A nanobody against the cellobiose-specific phosphotransferase component IIB

The surface covered by the nanobody was largely helical, edged by loops, and mixed hydrophobic side chains with polar and charged ones. It belonged to component IIB of a cellobiose-specific phosphotransferase system from Clostridium. All structures and changes in binding described here were computed, not measured.

Target sequence: MRIVICCSQGMSSSIFVRALRKEIKEENLKYTVASIGIFELSKYIDKVDVVLLAPQVKYAFKDISQISKTYSVPTILINEGDYGIMNVKKVLKYIKNEHNLK

Starting nanobody: EVKLVESGGGLVQPGGSLRLSCAASGRLSSNSAMGWYRQTPGKQRDLVAGIMSGSYTEYGDSVKGRFTISRDNTKNTVYLQMNSLKPEDTAVYYCAAFDFSSTPYRSADYWGQGTQVTVSS

Co-folded model of the target and the binder:
Amino acid sequence: MRIVICCSQGMSSSIFVRALRKEIKEENLKYTVASIGIFELSKYIDKVDVVLLAPQVKYAFKDISQISKTYSVPTILINEGDYGIMNVKKVLKYIKNEHNLK
Amino acid sequence: EVKLVESGGGLVQPGGSLRLSCAASGRLSSNSAMGWYRQTPGKQRDLVAGIMSGSYTEYGDSVKGRFTISRDNTKNTVYLQMNSLKPEDTAVYYCAAFDFSSTPYRSADYWGQGTQVTVSS
């Protein structure tokens, strides 16, 4: 599974991404995660299985969902509370449920 | 094919203002974004401001509060109002468009030729 997380430029999504990758490895999942700016999505949208939105870009959800729907790719907005405490287990649960895996 | 035509660059004193414009000739899909990037010699292009067709906007940290992006979807034109300009804003400014067309399920990125902005006393 190929996952991208969209965040605003200059935001510290690298900490969240490292935590998410660690949890993926601990659960022995064959998932990959990349962190991108929202306007870089054009380079990835045809190659990914799930789009995550960081809370800093929550107002882009409608625009991104319209794009991802045409590629049959689900878009998940990460809850601000879960993002702030790095609740990566809960985020992974939402990803599995939305993508219909296992 | 989409062409981007930039205007509005130039020389300005610190504290001054400029307004950049970029018109897209050709067809952008309703699922498109436009924006401005800037580059100084020896550095990568950095996002200055971006705007989606729906109205979502994003700004680079160093320009937040001083620059304003806007878009006229009927003209496929994007504007950058630059206020309180500083010498560190000196760069070549590039217009960009990111088209998320679903047919044939590929996206395309378009770039202008760049316009020089120089902030100097």
């Amino acid at each position: 599974m190929r996952i991208v997380i969209c965040c605003s430029q200059g935001m510290s999504s690298s900490i969240f991404v490292r935590a998410l990758r660690k949890e993926i490895k601990e659960e022995n999942l064959k998932y990959t995660v990349a962190s991108i700016g929202i306007f870089e999505l054009s380079k990835y949208i045809d190659k990914v299985d799930v789009v995550l939105l960081a809370p800093q870009v929550k107002y882009a959800f409608k625009d991104i969902s319209q794009i991802s729907k045409t590629y049959s790719v689900p878009t998940i907005l990460i809850n601000e509370g879960d993002y702030g405490i790095m609740n990566v287990k809960k985020v992974l649960k939402y990803i599995k449920n939305e993508h219909n895996l296992k | 094919e989409v062409k981007l035509v930039e205007s509005g660059g130039g020389l300005v004193q610190p504290g001054g203002s400029l307004r950049l414009s970029c018109a897209a000739s050709g067809r952008l899909s309703s699922n498109s974004a436009m924006g401005w990037y800037r580059q100084t010699p020896g550095k990568q292009r950095d996002l200055v401001a971006g705007i989606m067709s729906g109205s979502y906007t994003e700004y680079g940290d160093s320009v937040k509060g001083r620059f304003t992006i806007s878009r006229d979807n009927t003209k496929n034109t994007v504007y950058l109002q630059m206020n309180s300009l500083k010498p560190e804003d000196t760069a070549v400014y590039y217009c960009a468009a990111f088209d998320f067309s679903s047919t044939p399920y590929r996206s395309a990125d378009y770039w202008g030729q760049g316009t020089q902005v120089t902030v100097s006393s």

Residues were numbered sequentially along each chain, without an antibody numbering scheme. Each round tested a substitution in the binder against the baseline, the best design up to that point.

Round 1. The substitution p.Phe100Arg replaced a CDR3 ring that lay against the target's Leu41, Ser42 and Ile67. With this change, the complex was predicted to form less readily, and the baseline stood. No reliable binding pose emerged. The charged guanidinium group was probably a poor partner for a patch made largely of aliphatic side chains.

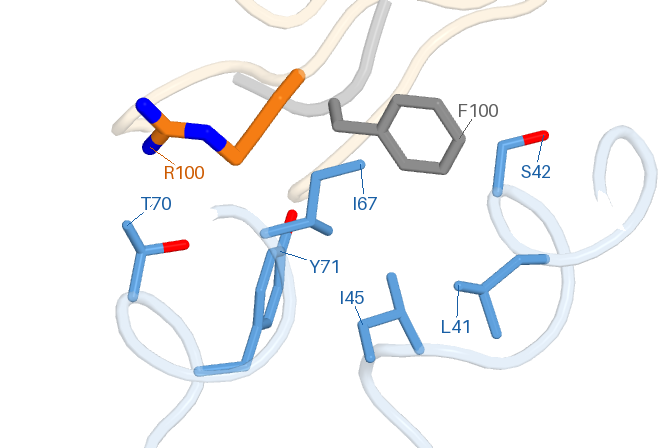
Close-up of p.Phe100Arg laid onto the baseline pose, with the old side chain gray, the new one orange, and target residues including Leu41, Ser42 and Ile67 blue. In every panel, a dashed line is a polar contact in that particular model; only those that persist from model to model count as bonds in the text.

Round 2. At the same position, p.Phe100Glu put an acid in place of the ring touching target Leu41, Ser42 and Ile67. The binder then showed a predicted loss in affinity, so phenylalanine stayed. This variant could not be placed with confidence either. Since both charges did badly, the likely cause was the loss of hydrophobic packing, together with the cost of stripping water from a charged group.

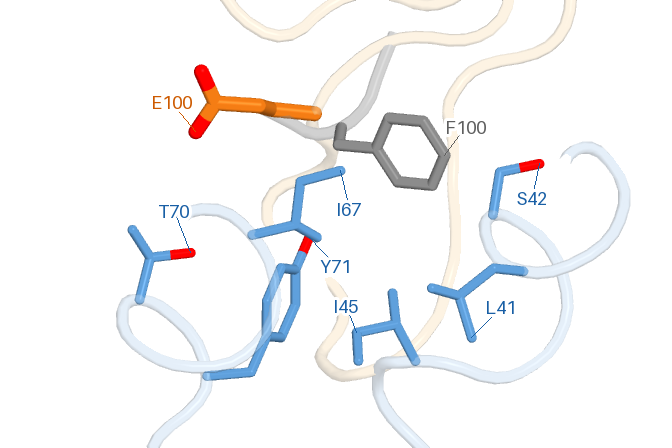
The p.Phe100Glu variant overlaid on the baseline pose, beside target Leu41, Ser42 and Ile67.

Round 3. Next came p.Phe98Pro, at a CDR3 residue that rested on the target's Phe39. It tended to worsen modelled binding and was dropped. The pose was uncertain, but proline offered no aromatic surface and no backbone amide hydrogen, so it may have both removed a contact and distorted the base of the loop.

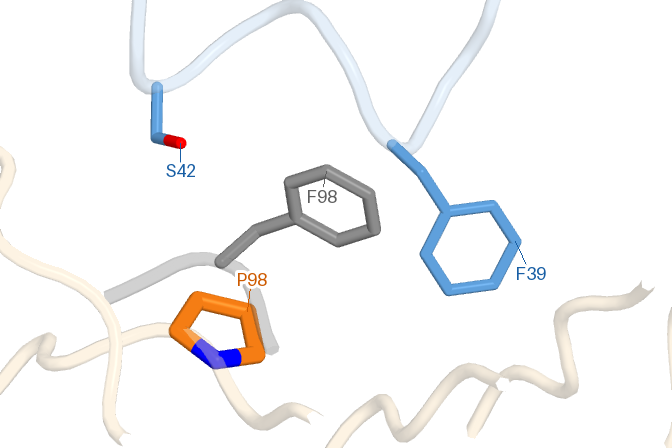
The site of p.Phe98Pro, with target Phe39 and Ser42.

Round 4. The substitution p.Tyr105Arg changed a CDR3 tyrosine that only grazed the target's Asp46 and Tyr71. Following it, the complex showed improved binding in the prediction, and Arg105 entered the baseline. The arginine made only faint contact with Asp46, so direct packing did not explain the gain. Attraction between opposite charges, which acts without close contact, was a plausible contributor.

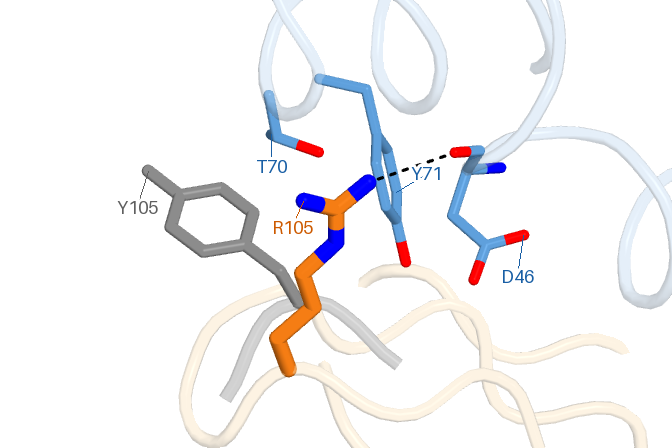
A view of p.Tyr105Arg with target Asp46, Thr70 and Tyr71.

Round 5. In CDR2, p.Glu58Lys reversed the charge of a residue that touched the target's Ser8 and Phe39 and hydrogen-bonded to the backbone of its Gln9. With lysine there, the complex was expected to form far less readily, and glutamate was retained. No dependable pose was obtained. A carboxylate can accept a hydrogen bond from a backbone amide whereas a charged lysine cannot, which suggested that this target loop preferred an acid.

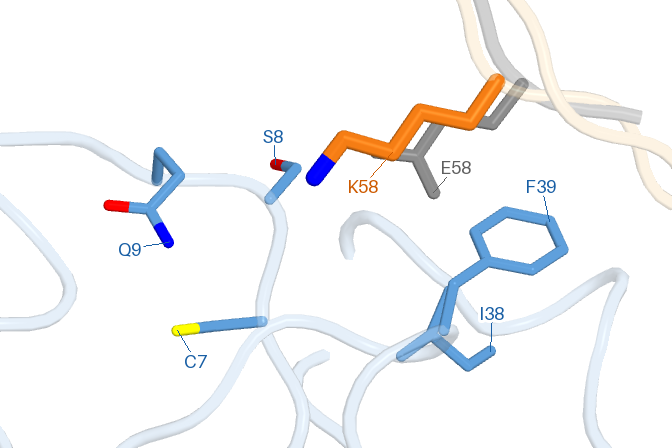
The substitution p.Glu58Lys beside target Ser8, Gln9 and Phe39.

Round 6. The substitution p.Ser102Lys lengthened a CDR3 side chain that brushed the target's Thr70 and Tyr71. Afterwards the binder's computed affinity fell below the baseline's, and serine stayed. The lysine found no lasting partner on the target. So little contact was lost that the reason remained unclear, although serine may have better suited the shape of the loop.

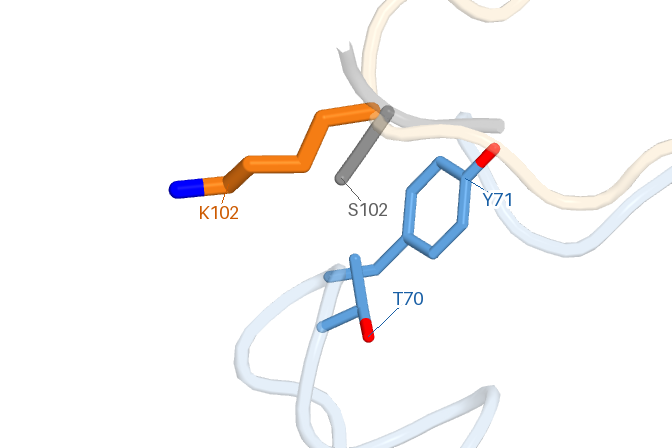
Close-up of p.Ser102Lys near target Thr70 and Tyr71.

Round 7. The next case was p.Ser101Asp, at a CDR3 residue whose backbone hydrogen-bonded to the target's Tyr71. It tended to leave predicted binding alone and was not carried forward. The aspartate scarcely reached Tyr71. Elsewhere, the binder's Asp61 gained a hydrogen bond to target Gln9, while its Met52 lost contact with target Phe39. These changes may have offset one another, or each may have mattered little.

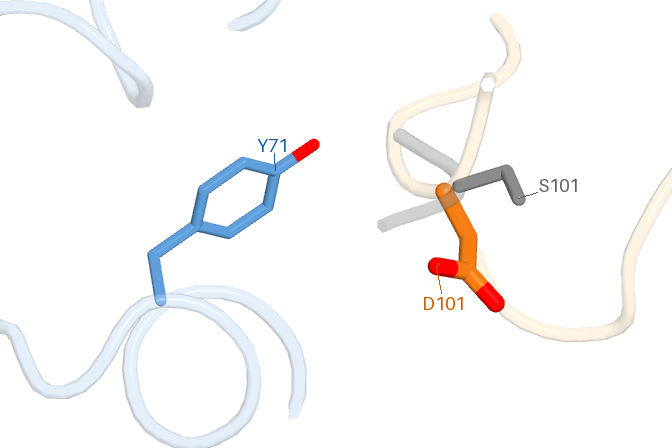
The site of p.Ser101Asp, with target Tyr71.

Round 8. The substitution p.Tyr56Phe removed the hydroxyl from a CDR2 ring lying against the target's Ile38, Tyr59 and Ala60. The resulting complex showed greatly impaired binding in the model, and tyrosine was kept. There was no trustworthy pose to inspect. The hydroxyl had shown no hydrogen bond to the target, so the contacts did not account for so large an effect. A role in solvation or loop shape was possible.

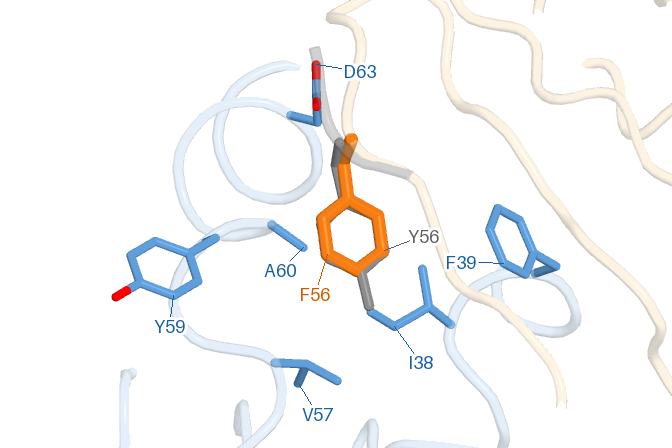
A view of p.Tyr56Phe among target Ile38, Tyr59, Ala60 and Asp63.

Round 9. Also in CDR2, p.Met52Phe replaced a flexible side chain that touched the target's Phe39, Asp63 and Ile64. With the ring in place, the complex was predicted to form more readily, and Phe52 joined the baseline. It kept those partners and also reached target Ile38 and Ile67, probably filling the hydrophobic surface between the helices more completely. CDR3 contacts shifted as well. The binder's Phe100 met target Ile45, and its Arg105 and Arg106 hydrogen-bonded to target Tyr71, although its Phe98 left target Phe39. Part of the benefit may therefore have come from a resettling of the wider interface.

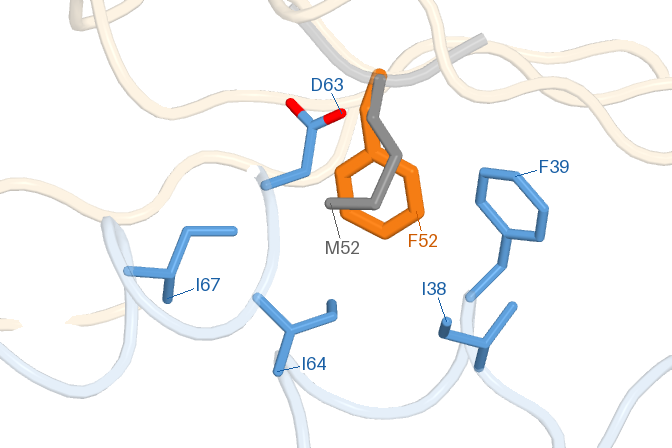
The substitution p.Met52Phe with target Ile38, Phe39, Asp63, Ile64 and Ile67.

Round 10. The substitution p.Ile51Leu moved the branch point of a CDR2 side chain, at a residue that hardly touched the target's Phe39. After it, the binder showed a large predicted loss in affinity, and isoleucine remained. The variant had no convincing pose, and the slight original contact could not explain the loss. Isoleucine may have supported the nanobody's own fold, holding the adjacent Phe52 in position.

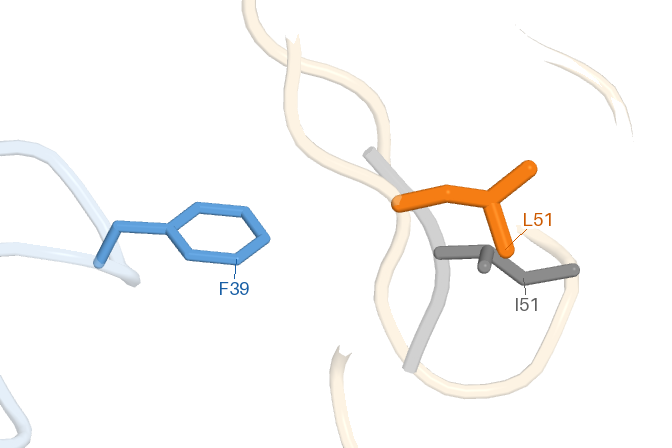
Close-up of p.Ile51Leu near target Phe39.

Round 11. In CDR1, p.Ala33Val enlarged a small residue seated against the target's Phe39. This tended to worsen computed binding and was set aside. Valine still touched Phe39, and the binder's Asn31 gained a hydrogen bond to target Thr70, but the backbone of its Tyr56 lost one to target Asp63. The extra bulk probably nudged the binder out of a close fit.

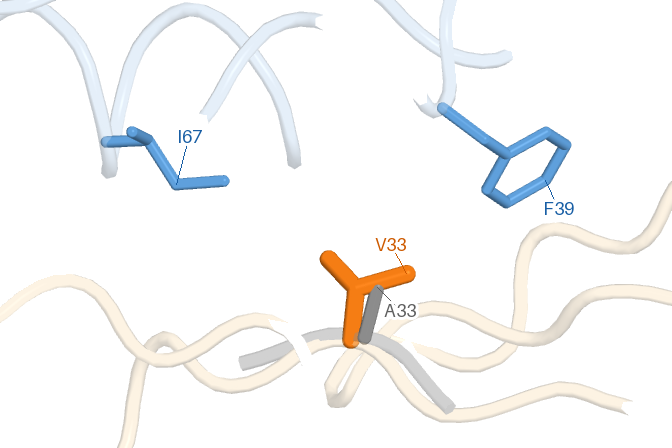
The site of p.Ala33Val, with target Phe39 and Ile67.

Round 12. The substitution p.Asp109Arg reversed the charge of a CDR3 residue hydrogen-bonded to the target's Ser42. Following it, the complex showed improved predicted binding, and Arg109 was carried forward. Arginine preserved the bond and lay along target Ser42 and Lys43, while the binder's Glu58 gained contact with target Ile38. The added packing from the long side chain apparently outweighed any repulsion from the nearby positive charge of Lys43.

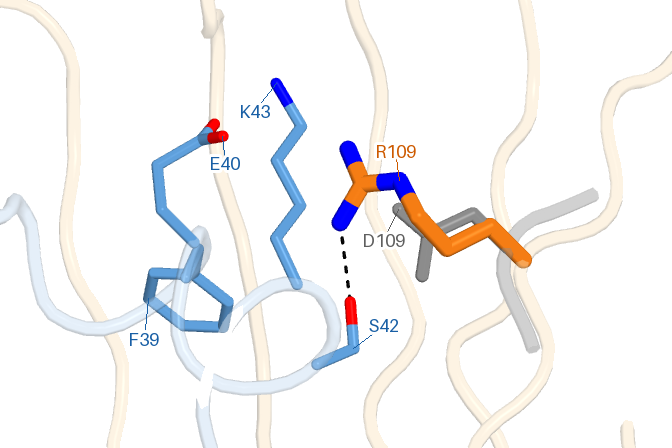
A view of p.Asp109Arg with target Glu40, Ser42 and Lys43.

Round 13. Back in CDR2, p.Ile51Tyr placed a large aromatic residue where isoleucine had only skimmed the target's Phe39. With this change, the complex was expected to form far less readily, and the baseline was unchanged. No pose could be assigned with confidence. Taken with the leucine result, this suggested that the position needed isoleucine's particular shape, probably for packing within the binder.

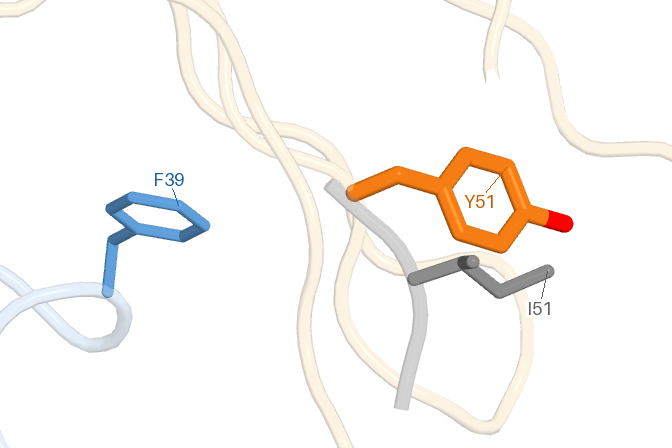
The substitution p.Ile51Tyr beside target Phe39.

Round 14. The substitution p.Tyr56Leu altered the CDR2 residue that contacted the target's Ile38, Tyr59 and Ala60 and bonded through its backbone to target Asp63. Afterwards the binder showed a loss in modelled affinity, and tyrosine again stayed. Leucine touched Tyr59, Ala60 and Asp63 but gave up Ile38 and the hydrogen bond, and the binder's Phe52 came away from target Asp63 and Ile64. Its Asn31 also left target Ile67, while its Tyr37 engaged target Phe39 and Glu40 and its Glu58 met target Gly37. The pattern suggested a shifted binder, with tyrosine needed to seat CDR2.

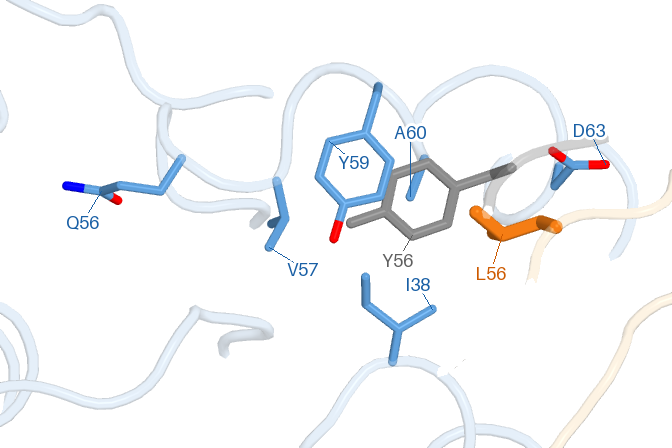
Close-up of p.Tyr56Leu among target Ile38, Tyr59, Ala60 and Asp63.

Round 15. Next came p.Gly50Asp, which added a side chain at a CDR2 position in marginal contact with the target's Phe39. It worsened predicted binding severely and was rejected. Without a reliable pose the cause could only be inferred: there may have been little room beside the Phe39 ring, particularly for a carboxylate needing water or polar partners.

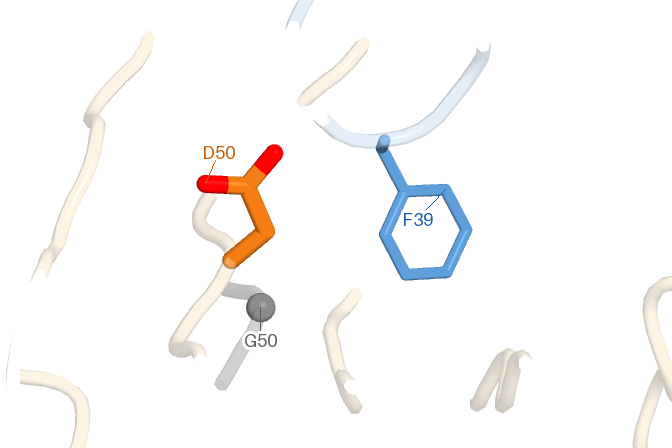
The site of p.Gly50Asp, with target Phe39.

Round 16. The substitution p.Glu58Asp shortened the CDR2 acid that touched the target's Ser8, Ile38 and Phe39 and bonded to the backbone of its Gln9. The complex then showed essentially unchanged binding in the prediction, so glutamate remained. Aspartate kept the hydrogen bond but lost the packing, while the binder's Tyr56 picked up target Phe39. Set beside the lysine variant, this implied that acidic character mattered more here than length.

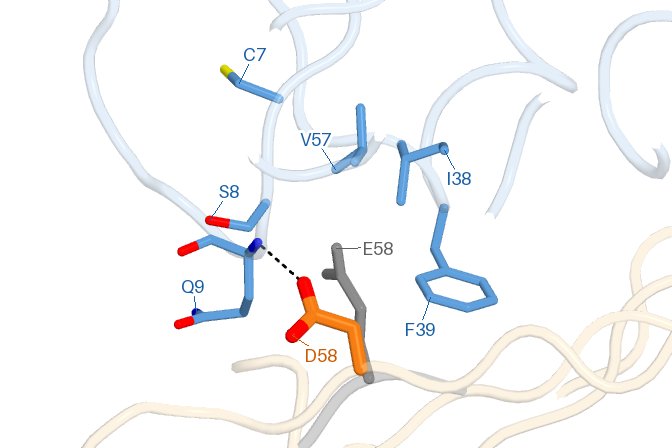
A view of p.Glu58Asp with target Ser8, Gln9, Ile38 and Phe39.

Round 17. In CDR3, p.Ser107Ala removed the hydroxyl from a residue that rested on the target's Ser42 and hydrogen-bonded to that residue's backbone, while its own backbone bonded to target Tyr71. With alanine there, the complex was predicted to form more readily, and the variant became the baseline. Only the packing against Ser42 survived at this position, and a backbone hydrogen bond to Tyr71 passed from the binder's Arg106 to its Arg105. The serine's bonds may not have repaid the cost of shedding water, or the loop may have settled more comfortably without them.

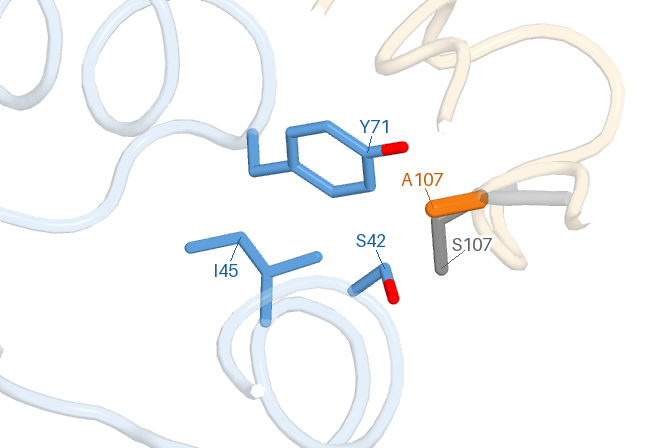
The substitution p.Ser107Ala beside target Ser42, Ile45 and Tyr71.

The best design of the series carried p.Met52Phe/p.Tyr105Arg/p.Ser107Ala/p.Asp109Arg. It ranked far above the start in predicted binding, and its interface was modelled with confidence.

Final nanobody: EVKLVESGGGLVQPGGSLRLSCAASGRLSSNSAMGWYRQTPGKQRDLVAGIFSGSYTEYGDSVKGRFTISRDNTKNTVYLQMNSLKPEDTAVYYCAAFDFSSTPRRAARYWGQGTQVTVSS

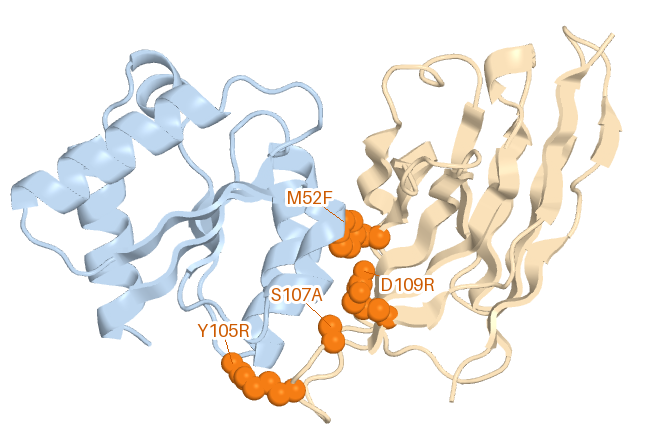
The whole final complex, with the target pale blue, the binder pale orange, and side chains that differ from the start shown as orange spheres.

Overall, the predictions favored an aromatic center on the binder. Phe52 covered the target's Ile38, Phe39, Ile64 and Ile67, Phe100 covered its Leu41, Ile45, Ile67 and Tyr71, and Tyr56 lay against its Ile38, Val57, Tyr59 and Ala60. Around this center they favored arginine at binder positions 105 and 109, beside target Tyr71 and Ser42 respectively, and alanine at 107. Either acid served at binder position 58, although the hydrogen bond to target Gln9 was absent from the final model. Near target Phe39, they preferred the binder's small Ala33 and Gly50, with Ile51 left intact.

The changes to the binder that they disfavored were a charge at 100, proline at 98, lysine at 58 or 102, valine at 33, aspartate at 50, and even seemingly conservative replacements of Ile51 or Tyr56.